Designing a nanobody against an archaeal signal recognition particle 19 kDa protein

Target, signal recognition particle 19 kDa protein: MRDHSKWVIWPEYLDARRSRKEGRRVPLNLAIPKPTIKEIIKSAKMLDLNPVYVEDKKYPKNWWASKGLVLVDKKASKEKILKMIAQKIRELRST
Starting nanobody, numbered straight along the chain: QVQLQESGGGLEQPGGSLRLSCATSGVPVSELVVGWYRQAPGKQRELVATFYRRGFTDYADFVEGRFTISRDNAKNTVYLQMNGLRPEDTAVYYCHAVLRLPGSGRVENYWGQGTQVTVSS

Structure prediction before any mutation:
Amino acid sequence: MRDHSKWVIWPEYLDARRSRKEGRRVPLNLAIPKPTIKEIIKSAKMLDLNPVYVEDKKYPKNWWASKGLVLVDKKASKEKILKMIAQKIRELRST
Amino acid sequence: QVQLQESGGGLEQPGGSLRLSCATSGVPVSELVVGWYRQAPGKQRELVATFYRRGFTDYADFVEGRFTISRDNAKNTVYLQMNGLRPEDTAVYYCHAVLRLPGSGRVENYWGQGTQVTVSS
Repeated sequence: MRDHSKWVIWPEYLDARRSRKEGRRVPLNLAIPKPTIKEIIKSAKMLDLNPVYVEDKKYPKNWWASKGLVLVDKKASKEKILKMIAQKIRELRST
Repeated sequence: QVQLQESGGGLEQPGGSLRLSCATSGVPVSELVVGWYRQAPGKQRELVATFYRRGFTDYADFVEGRFTISRDNAKNTVYLQMNGLRPEDTAVYYCHAVLRLPGSGRVENYWGQGTQVTVSS
């Protein structure tokens, strides 16, 4: 089955500084403080998710920081993908 | 409504070149994030290259400097220049565009019909 649609990944979904009511979507023990778009893209590339960044027009000078969103392939449930990306970012930060 | 039309595919020999075009309509191409994907038979679709609205580009590692994505705003067209073609590059190449809708954070994804690239061994 070819599914060409994508999941929208907002950085706040992964952000340890945010509560679930504030937008976090992964368990706190997997979350990362201040996740950046660059980290999400790098992690998604390593997971073969074909990431595409979509900048926030309000903040165009900082497109690589924590502003905007990333689209990724629907290779698994959104929850599983968010956890995989979060784990990969944690691995990247520890090396 | 955004529409995408690919062209420029064909048959080439290893080491040859092709230039793919993605003509866009419905909005200025400068409002879109445009990319090329490819899919070989029995394989998953994979991202080849992306041209971001601000002019930054990104490439898959397998491109290895052989392809160049570019945008011509006056012609409302994105190109993929493919040099050093290999049999592994044989696939259907799809143009993909993302439009971010104002005021909602909602995005729309658009796909072309694809253009066949065949590199004979």

Every structure and every binding outcome below comes from computer prediction; none was measured in a laboratory.

Problem: Asn109, in the nanobody's third variable loop (CDR3), only grazes the target's Lys6 and Leu71. The first design makes one substitution, Asn109→Glu. How does it rank against the start?

Solution: It ranks higher, and becomes the working design. The Glu109 side chain hydrogen-bonds to target Ser5 and to the backbones of Ser5 and Lys6, and the residue's own backbone pairs with that of Asp3. A likely reason is that a negative, hydrogen-bonding side chain suits a site beside the positive Lys6.

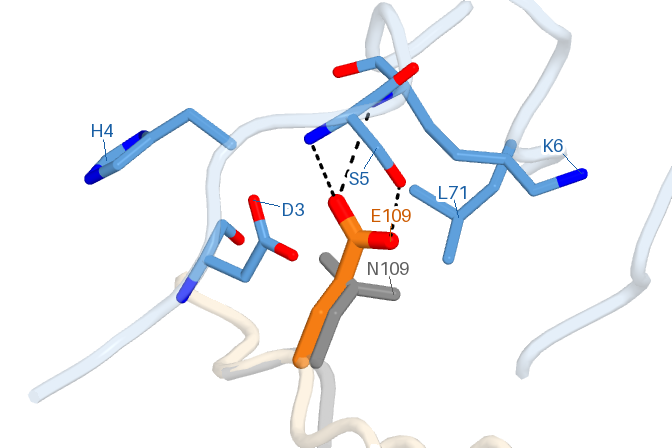
Asn109→Glu, with the old side chain in gray, the new one in orange and target residues, including Ser5 and Lys6, in blue. These views use one predicted model apiece and draw its polar contacts as dashes; the discussion ignores those that don't recur across predictions.

Problem: Three CDR3 substitutions now arrive together: His96→Tyr, Val107→Tyr and Glu109→Lys. His96 lies loosely near target Ser5 and Lys6, Val107 rests on Leu69 and Leu71, and Glu109 holds the bonds just described. What happens to predicted binding?

Solution: It is greatly reduced, and the working design stays. The model cannot place this variant reliably, so there are no new contacts to read. Glu109→Lys would put a positive charge near Lys6, which may hurt, but the three changes cannot be separated.

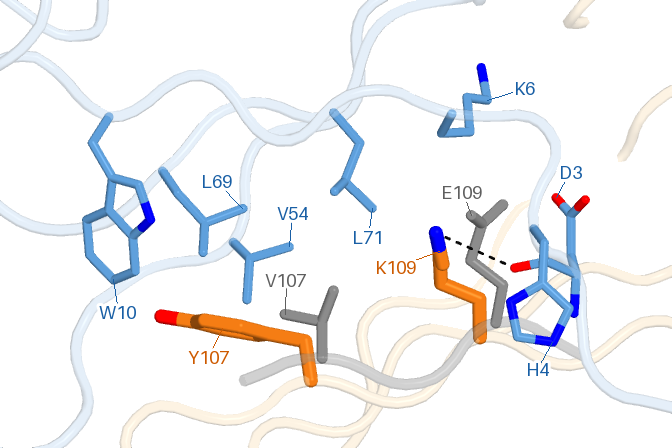
Glu109→Lys and Val107→Tyr, near target residues including Lys6, Leu69 and Leu71.

Problem: Tyr52, in the second variable loop (CDR2), packs against target Tyr53, and its side chain hydrogen-bonds to that residue's backbone. Consider Tyr52→Arg, with the acidic Glu55 close by. Is it predicted to be beneficial, neutral or deleterious?

Solution: Deleterious; the design ranks lower and is set aside. Arg52 does form a salt bridge with Glu55 and still packs on Tyr53, but the hydrogen bond to Tyr53's backbone is gone. So is the salt bridge between the nanobody's Asp58 and target Lys45. The new charge pair probably does not repay those losses.

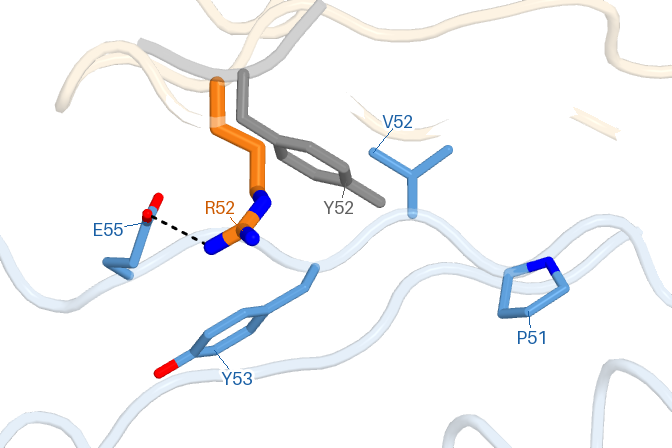
Tyr52→Arg, shown with target residues Tyr53 and Glu55.

Problem: Tyr52→Phe is a smaller step at the same position. The aromatic ring remains and only the hydroxyl group goes. Tyr52 still has its packing and its hydrogen bond at target Tyr53. Where does this design rank?

Solution: Far lower than the working design, which is kept. The variant has no trustworthy predicted pose. Since the hydroxyl is all that was removed, its hydrogen bond is the natural suspect: the ring alone does not appear to be enough.

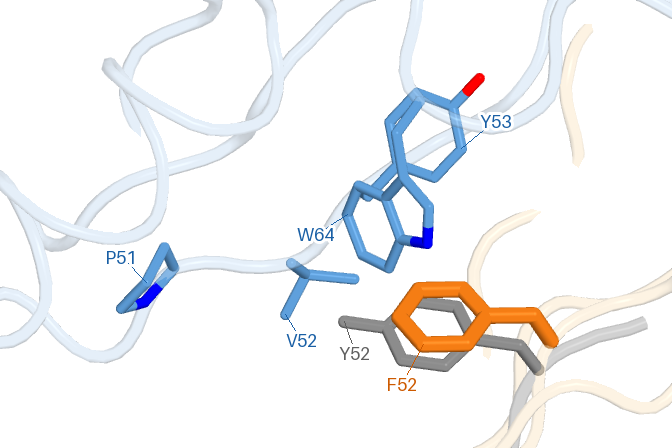
Tyr52→Phe, shown with target residues including Val52 and Tyr53.

Problem: Next come Val33→Phe in the first variable loop (CDR1), with Arg53→Tyr and Asp58→Phe in CDR2. Val33 lightly meets target Val52 and Tyr53. Arg53's side chain hydrogen-bonds to the backbone of Glu55 and lies against Lys57, a like charge. Asp58 forms a salt bridge with Lys45. Do three aromatic residues help?

Solution: Predicted binding is severely reduced, and the working design is unchanged. No new contacts can be trusted. Losing the Asp58 charge opposite Lys45 may contribute, though this design cannot show how much.

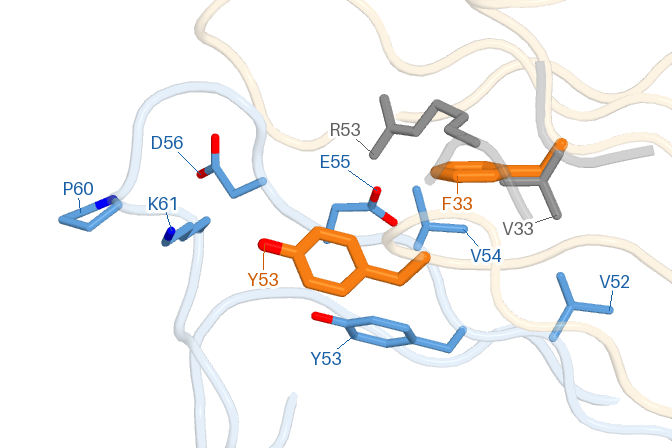
Arg53→Tyr and Val33→Phe, laid onto the earlier design's pose, near target residues including Tyr53 and Glu55.

Problem: Another CDR2 trio is Tyr52→Leu, Arg54→Lys and Asp58→Val. Tyr52 and Asp58 hold their bonds to target Tyr53 and Lys45, while Arg54 sits only loosely by Glu55 and Lys61. What is the predicted effect?

Solution: Strongly deleterious, so nothing is carried forward. The interface is not confidently modelled. Two polar partners of the target are replaced by greasy side chains, a plausible cause, but the blame cannot be divided among the three.

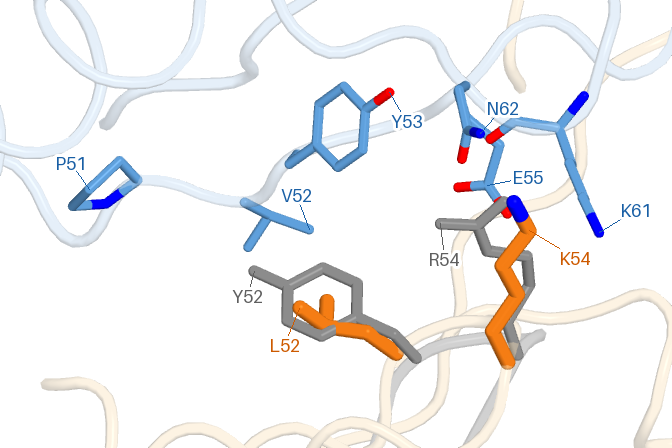
Arg54→Lys and Tyr52→Leu, laid onto the earlier design's pose, near target residues including Tyr53 and Glu55.

Problem: Val33→Ala, Arg53→Ile and Asp58→Ala revisit three positions with uncharged side chains, two of them smaller than before. The old contacts are as before: Val33 near target Val52 and Tyr53, Arg53 at Glu55 and Lys57, Asp58 paired with Lys45. Does the design rank higher or lower?

Solution: Much lower, and the working design stands. Again the prediction settles on no clear pose. Bulk is not the common factor, since large and small replacements both fail here; the loss of Asp58's charge is common to both trios, which is suggestive but not proof.

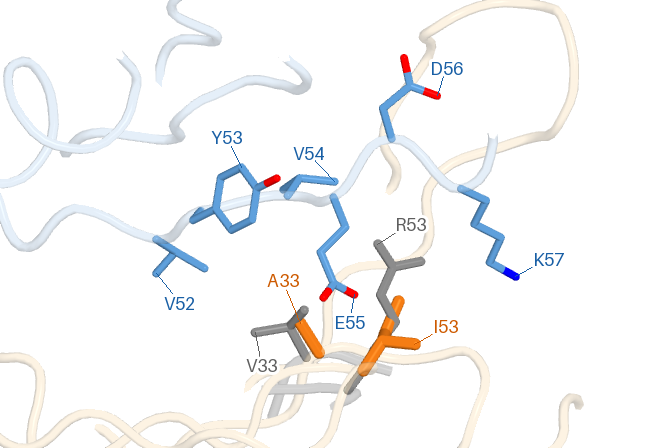
Arg53→Ile and Val33→Ala, near target residues including Tyr53, Glu55 and Lys57.

Problem: Asp58→Tyr is now joined by two CDR3 substitutions, Val98→Tyr and Arg100→Gly. Asp58 pairs with target Lys45, and Val98 packs on Leu71. Arg100 packs on Val54, forms a salt bridge with Asp56 and hydrogen-bonds to Glu55's backbone. How does the design fare?

Solution: It ranks far lower and is dropped, again without a dependable pose. Glycine has no side chain to replace what Arg100 was doing, which probably matters, yet all three positions had contacts to lose.

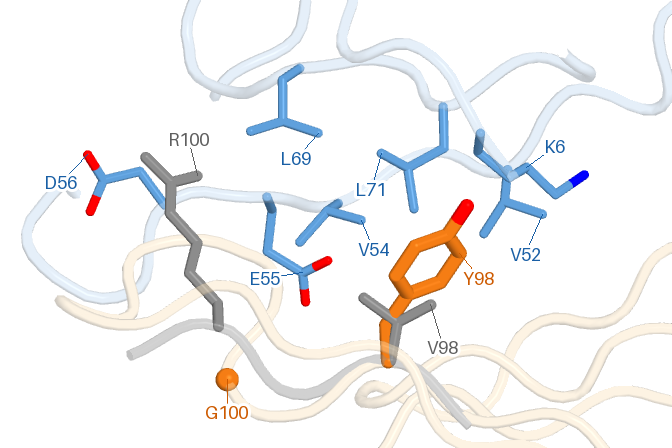
Val98→Tyr and Arg100→Gly, laid onto the earlier design's pose, near target residues including Glu55, Asp56 and Leu71.

Problem: Glu109→Gln keeps nearly the same size and shape but removes the negative charge. Glu109 currently bonds with target Asp3, Ser5 and Lys6. Is the substitution predicted to be neutral?

Solution: No, predicted binding is reduced, and Glu109 stays. Gln109 still hydrogen-bonds to Lys6's backbone and packs on Ser5, Lys6 and Leu71, but the bonds to Asp3 and Ser5 disappear. The charge itself seems useful beside Lys6.

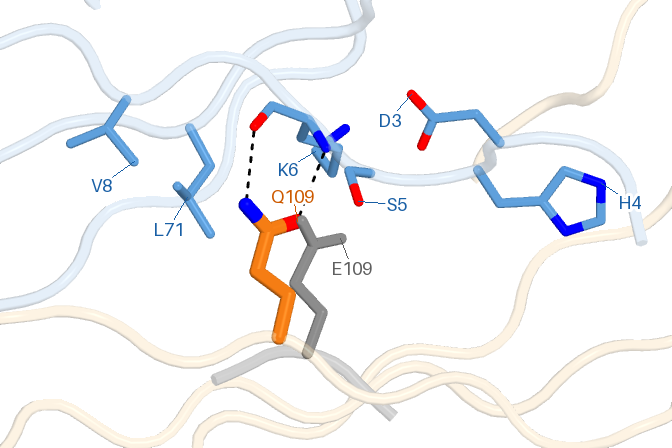
Glu109→Gln, near target residues including Asp3, Ser5 and Lys6.

Problem: Val98→Thr swaps a greasy side chain for a polar one of similar size. Val98 packs on target Leu71. What does the model make of it?

Solution: The design ranks far lower, and the working design remains. It has no reliable pose. With size almost constant, the likely culprit is a polar group set against the greasy Leu71.

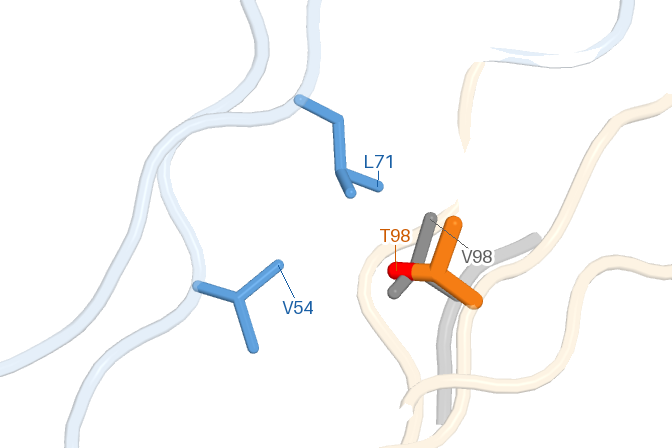
Val98→Thr, shown with target residues Val54 and Leu71.

Problem: Gly105, in CDR3, has no side chain and only skirts target Trp10 and Leu69. The substitution is Gly105→Arg. Does predicted binding change?

Solution: It is improved, and this becomes the working design. Arg105 packs on Trp10 and forms a salt bridge with Glu12. A long, positive side chain probably suits a spot that offers both an aromatic surface and an acid.

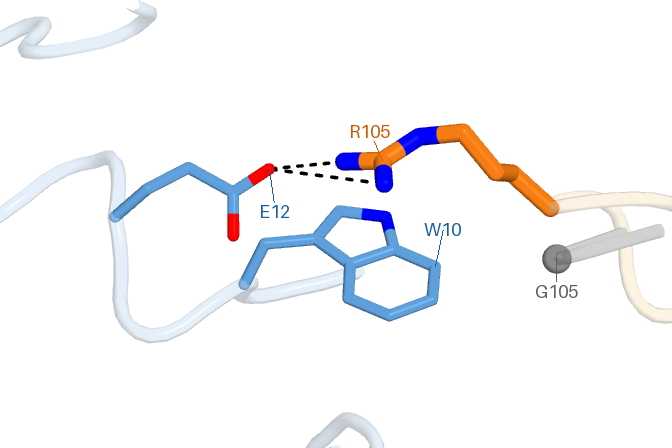
Gly105→Arg, shown with target residues Trp10 and Glu12.

Problem: Arg53→Thr tests one CDR2 position alone. Arg53 forms a salt bridge with target Glu55 and hydrogen-bonds to its backbone. How much does the ranking move?

Solution: Hardly at all. The substitution is predicted to be neutral, and the working design keeps Arg53. Thr53 only brushes Glu55, so Arg53's contacts seem to add little overall, although the contacts alone do not explain why.

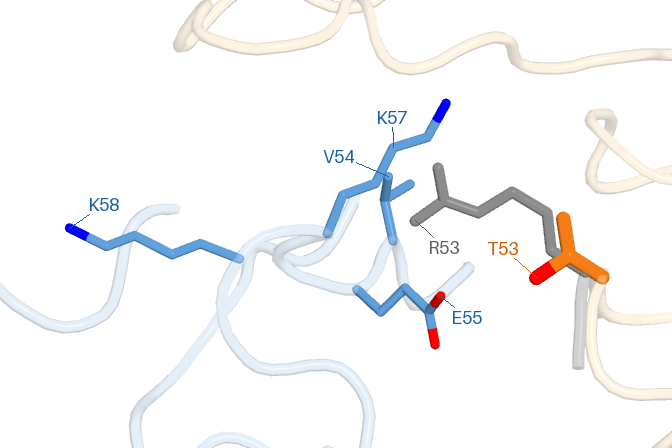
Arg53→Thr, near target residues including Glu55 and Lys57.

Problem: Arg105→Tyr retains a large side chain beside target Trp10 but gives up the positive charge that pairs with Glu12. Which way does the ranking go?

Solution: Down; predicted binding is reduced and Arg105 is retained. Tyr105 still packs on Trp10, but the salt bridge is lost. Stacking bulk on the tryptophan apparently does not replace the charge pair.

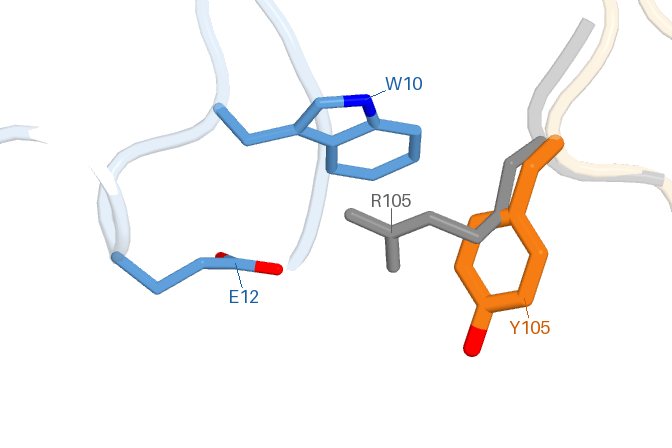
Arg105→Tyr, shown with target residues Trp10 and Glu12.

Problem: Tyr52→Lys returns to the tyrosine that packs on target Tyr53 and hydrogen-bonds to its backbone. Lysine is long and positive, and Glu55 is nearby. Does it rank higher?

Solution: It ranks far lower, and Tyr52 stays. The model offers no firm pose. Lysine lacks the aromatic ring, and a positive charge does not seem to make up for losing tyrosine's combined packing and hydrogen bonding.

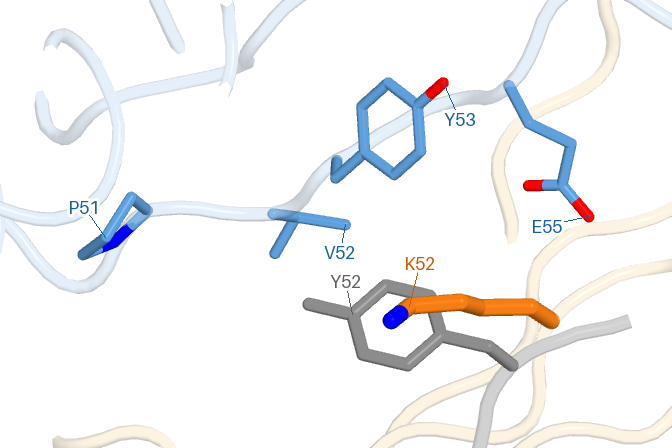
Tyr52→Lys, near target residues including Tyr53 and Glu55.

Problem: Glu109→Leu exchanges the acid for a greasy side chain. Glu109 hydrogen-bonds to target Ser5 and to the backbones of Ser5 and Lys6. What is the outcome?

Solution: The substitution is predicted to be deleterious, so the working design is unchanged. Leu109 packs on Asp3 and Lys6 and keeps the backbone pairing with Asp3, but it cannot make the side-chain hydrogen bonds. This polar corner probably has little use for a greasy group.

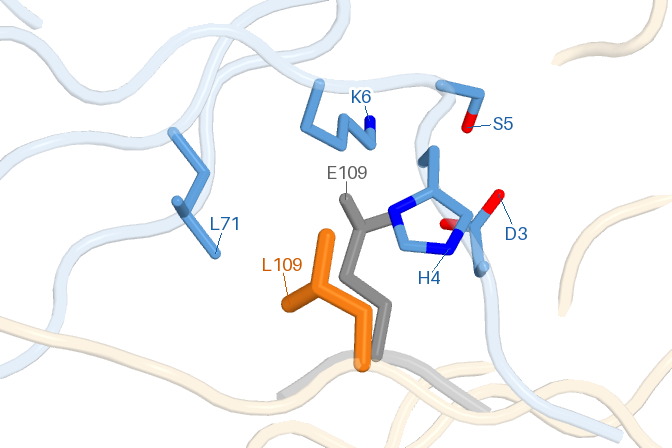
Glu109→Leu, near target residues including Asp3, Ser5 and Lys6.

Problem: One design combines Arg53→Pro in CDR2 with Arg100→Lys and Arg106→Gly in CDR3. Arg53 bonds with target Glu55; Arg100 packs on Val54 and Asp56 and hydrogen-bonds to Glu55's backbone; Arg106 has no lasting contact. Where does the trio rank?

Solution: Higher, and it becomes the working design. Lys100 packs on Trp10, Val54, Asp56 and Leu69 and forms a salt bridge with Asp56. Pro53 and Gly106 touch nothing steadily, while Arg105 gains a backbone hydrogen bond to Trp10. Lys100's contacts may help, but the gain belongs to the set.

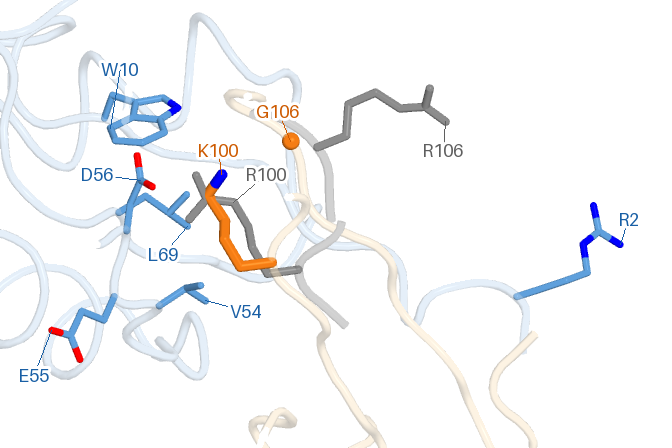
Arg100→Lys and Arg106→Gly, near target residues including Trp10, Asp56 and Leu69.

Problem: Asp58→Trp changes this CDR2 position by itself. Asp58 forms a salt bridge with target Lys45. Is a large aromatic side chain predicted to do better?

Solution: No, it ranks lower, and Asp58 is kept. Trp58 barely reaches Lys45. Loss of the opposite charge is the simplest explanation.

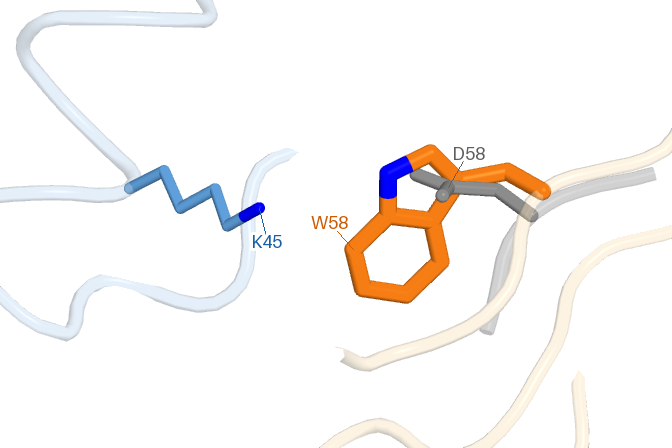
Asp58→Trp, shown with target residue Lys45.

The best design overall is therefore the one that entered this last comparison. It differs from the start by Arg53→Pro, Arg100→Lys, Gly105→Arg, Arg106→Gly and Asn109→Glu, and is predicted to rank far higher.

Final design: QVQLQESGGGLEQPGGSLRLSCATSGVPVSELVVGWYRQAPGKQRELVATFYPRGFTDYADFVEGRFTISRDNAKNTVYLQMNGLRPEDTAVYYCHAVLKLPGSRGVEEYWGQGTQVTVSS

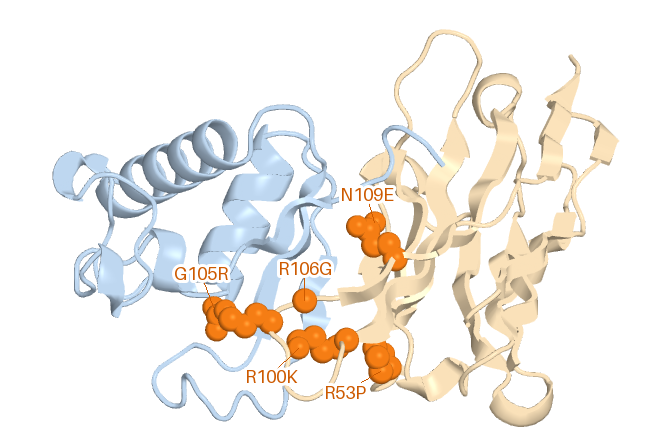
The whole final complex, target in pale blue and nanobody in pale orange, with side chains that differ from the start as orange spheres.

What does this target want from a binder? The predictions favor matching each patch with its own chemistry. Position 52 wants tyrosine, with both ring and hydroxyl, against target Tyr53; Phe, Lys and Arg all rank lower there. Position 58 wants an acid facing Lys45. Position 109 wants glutamate near Ser5 and Lys6, since neither Gln nor Leu matches it. Position 105 wants arginine, to cover Trp10 and pair with Glu12. Position 98 wants a small greasy side chain against Leu71, and polar Thr is to be avoided.

Other lessons are less certain. Lysine at 100, beside Asp56, is favored only as part of a trio. Position 53 tolerates Thr, and Pro appears only in that same trio. Val107 lies on Leu69 and Leu71 in the final design, but was never changed alone. Above all, the predictions advise against giving up a matched charge or hydrogen bond merely to gain bulk or grease.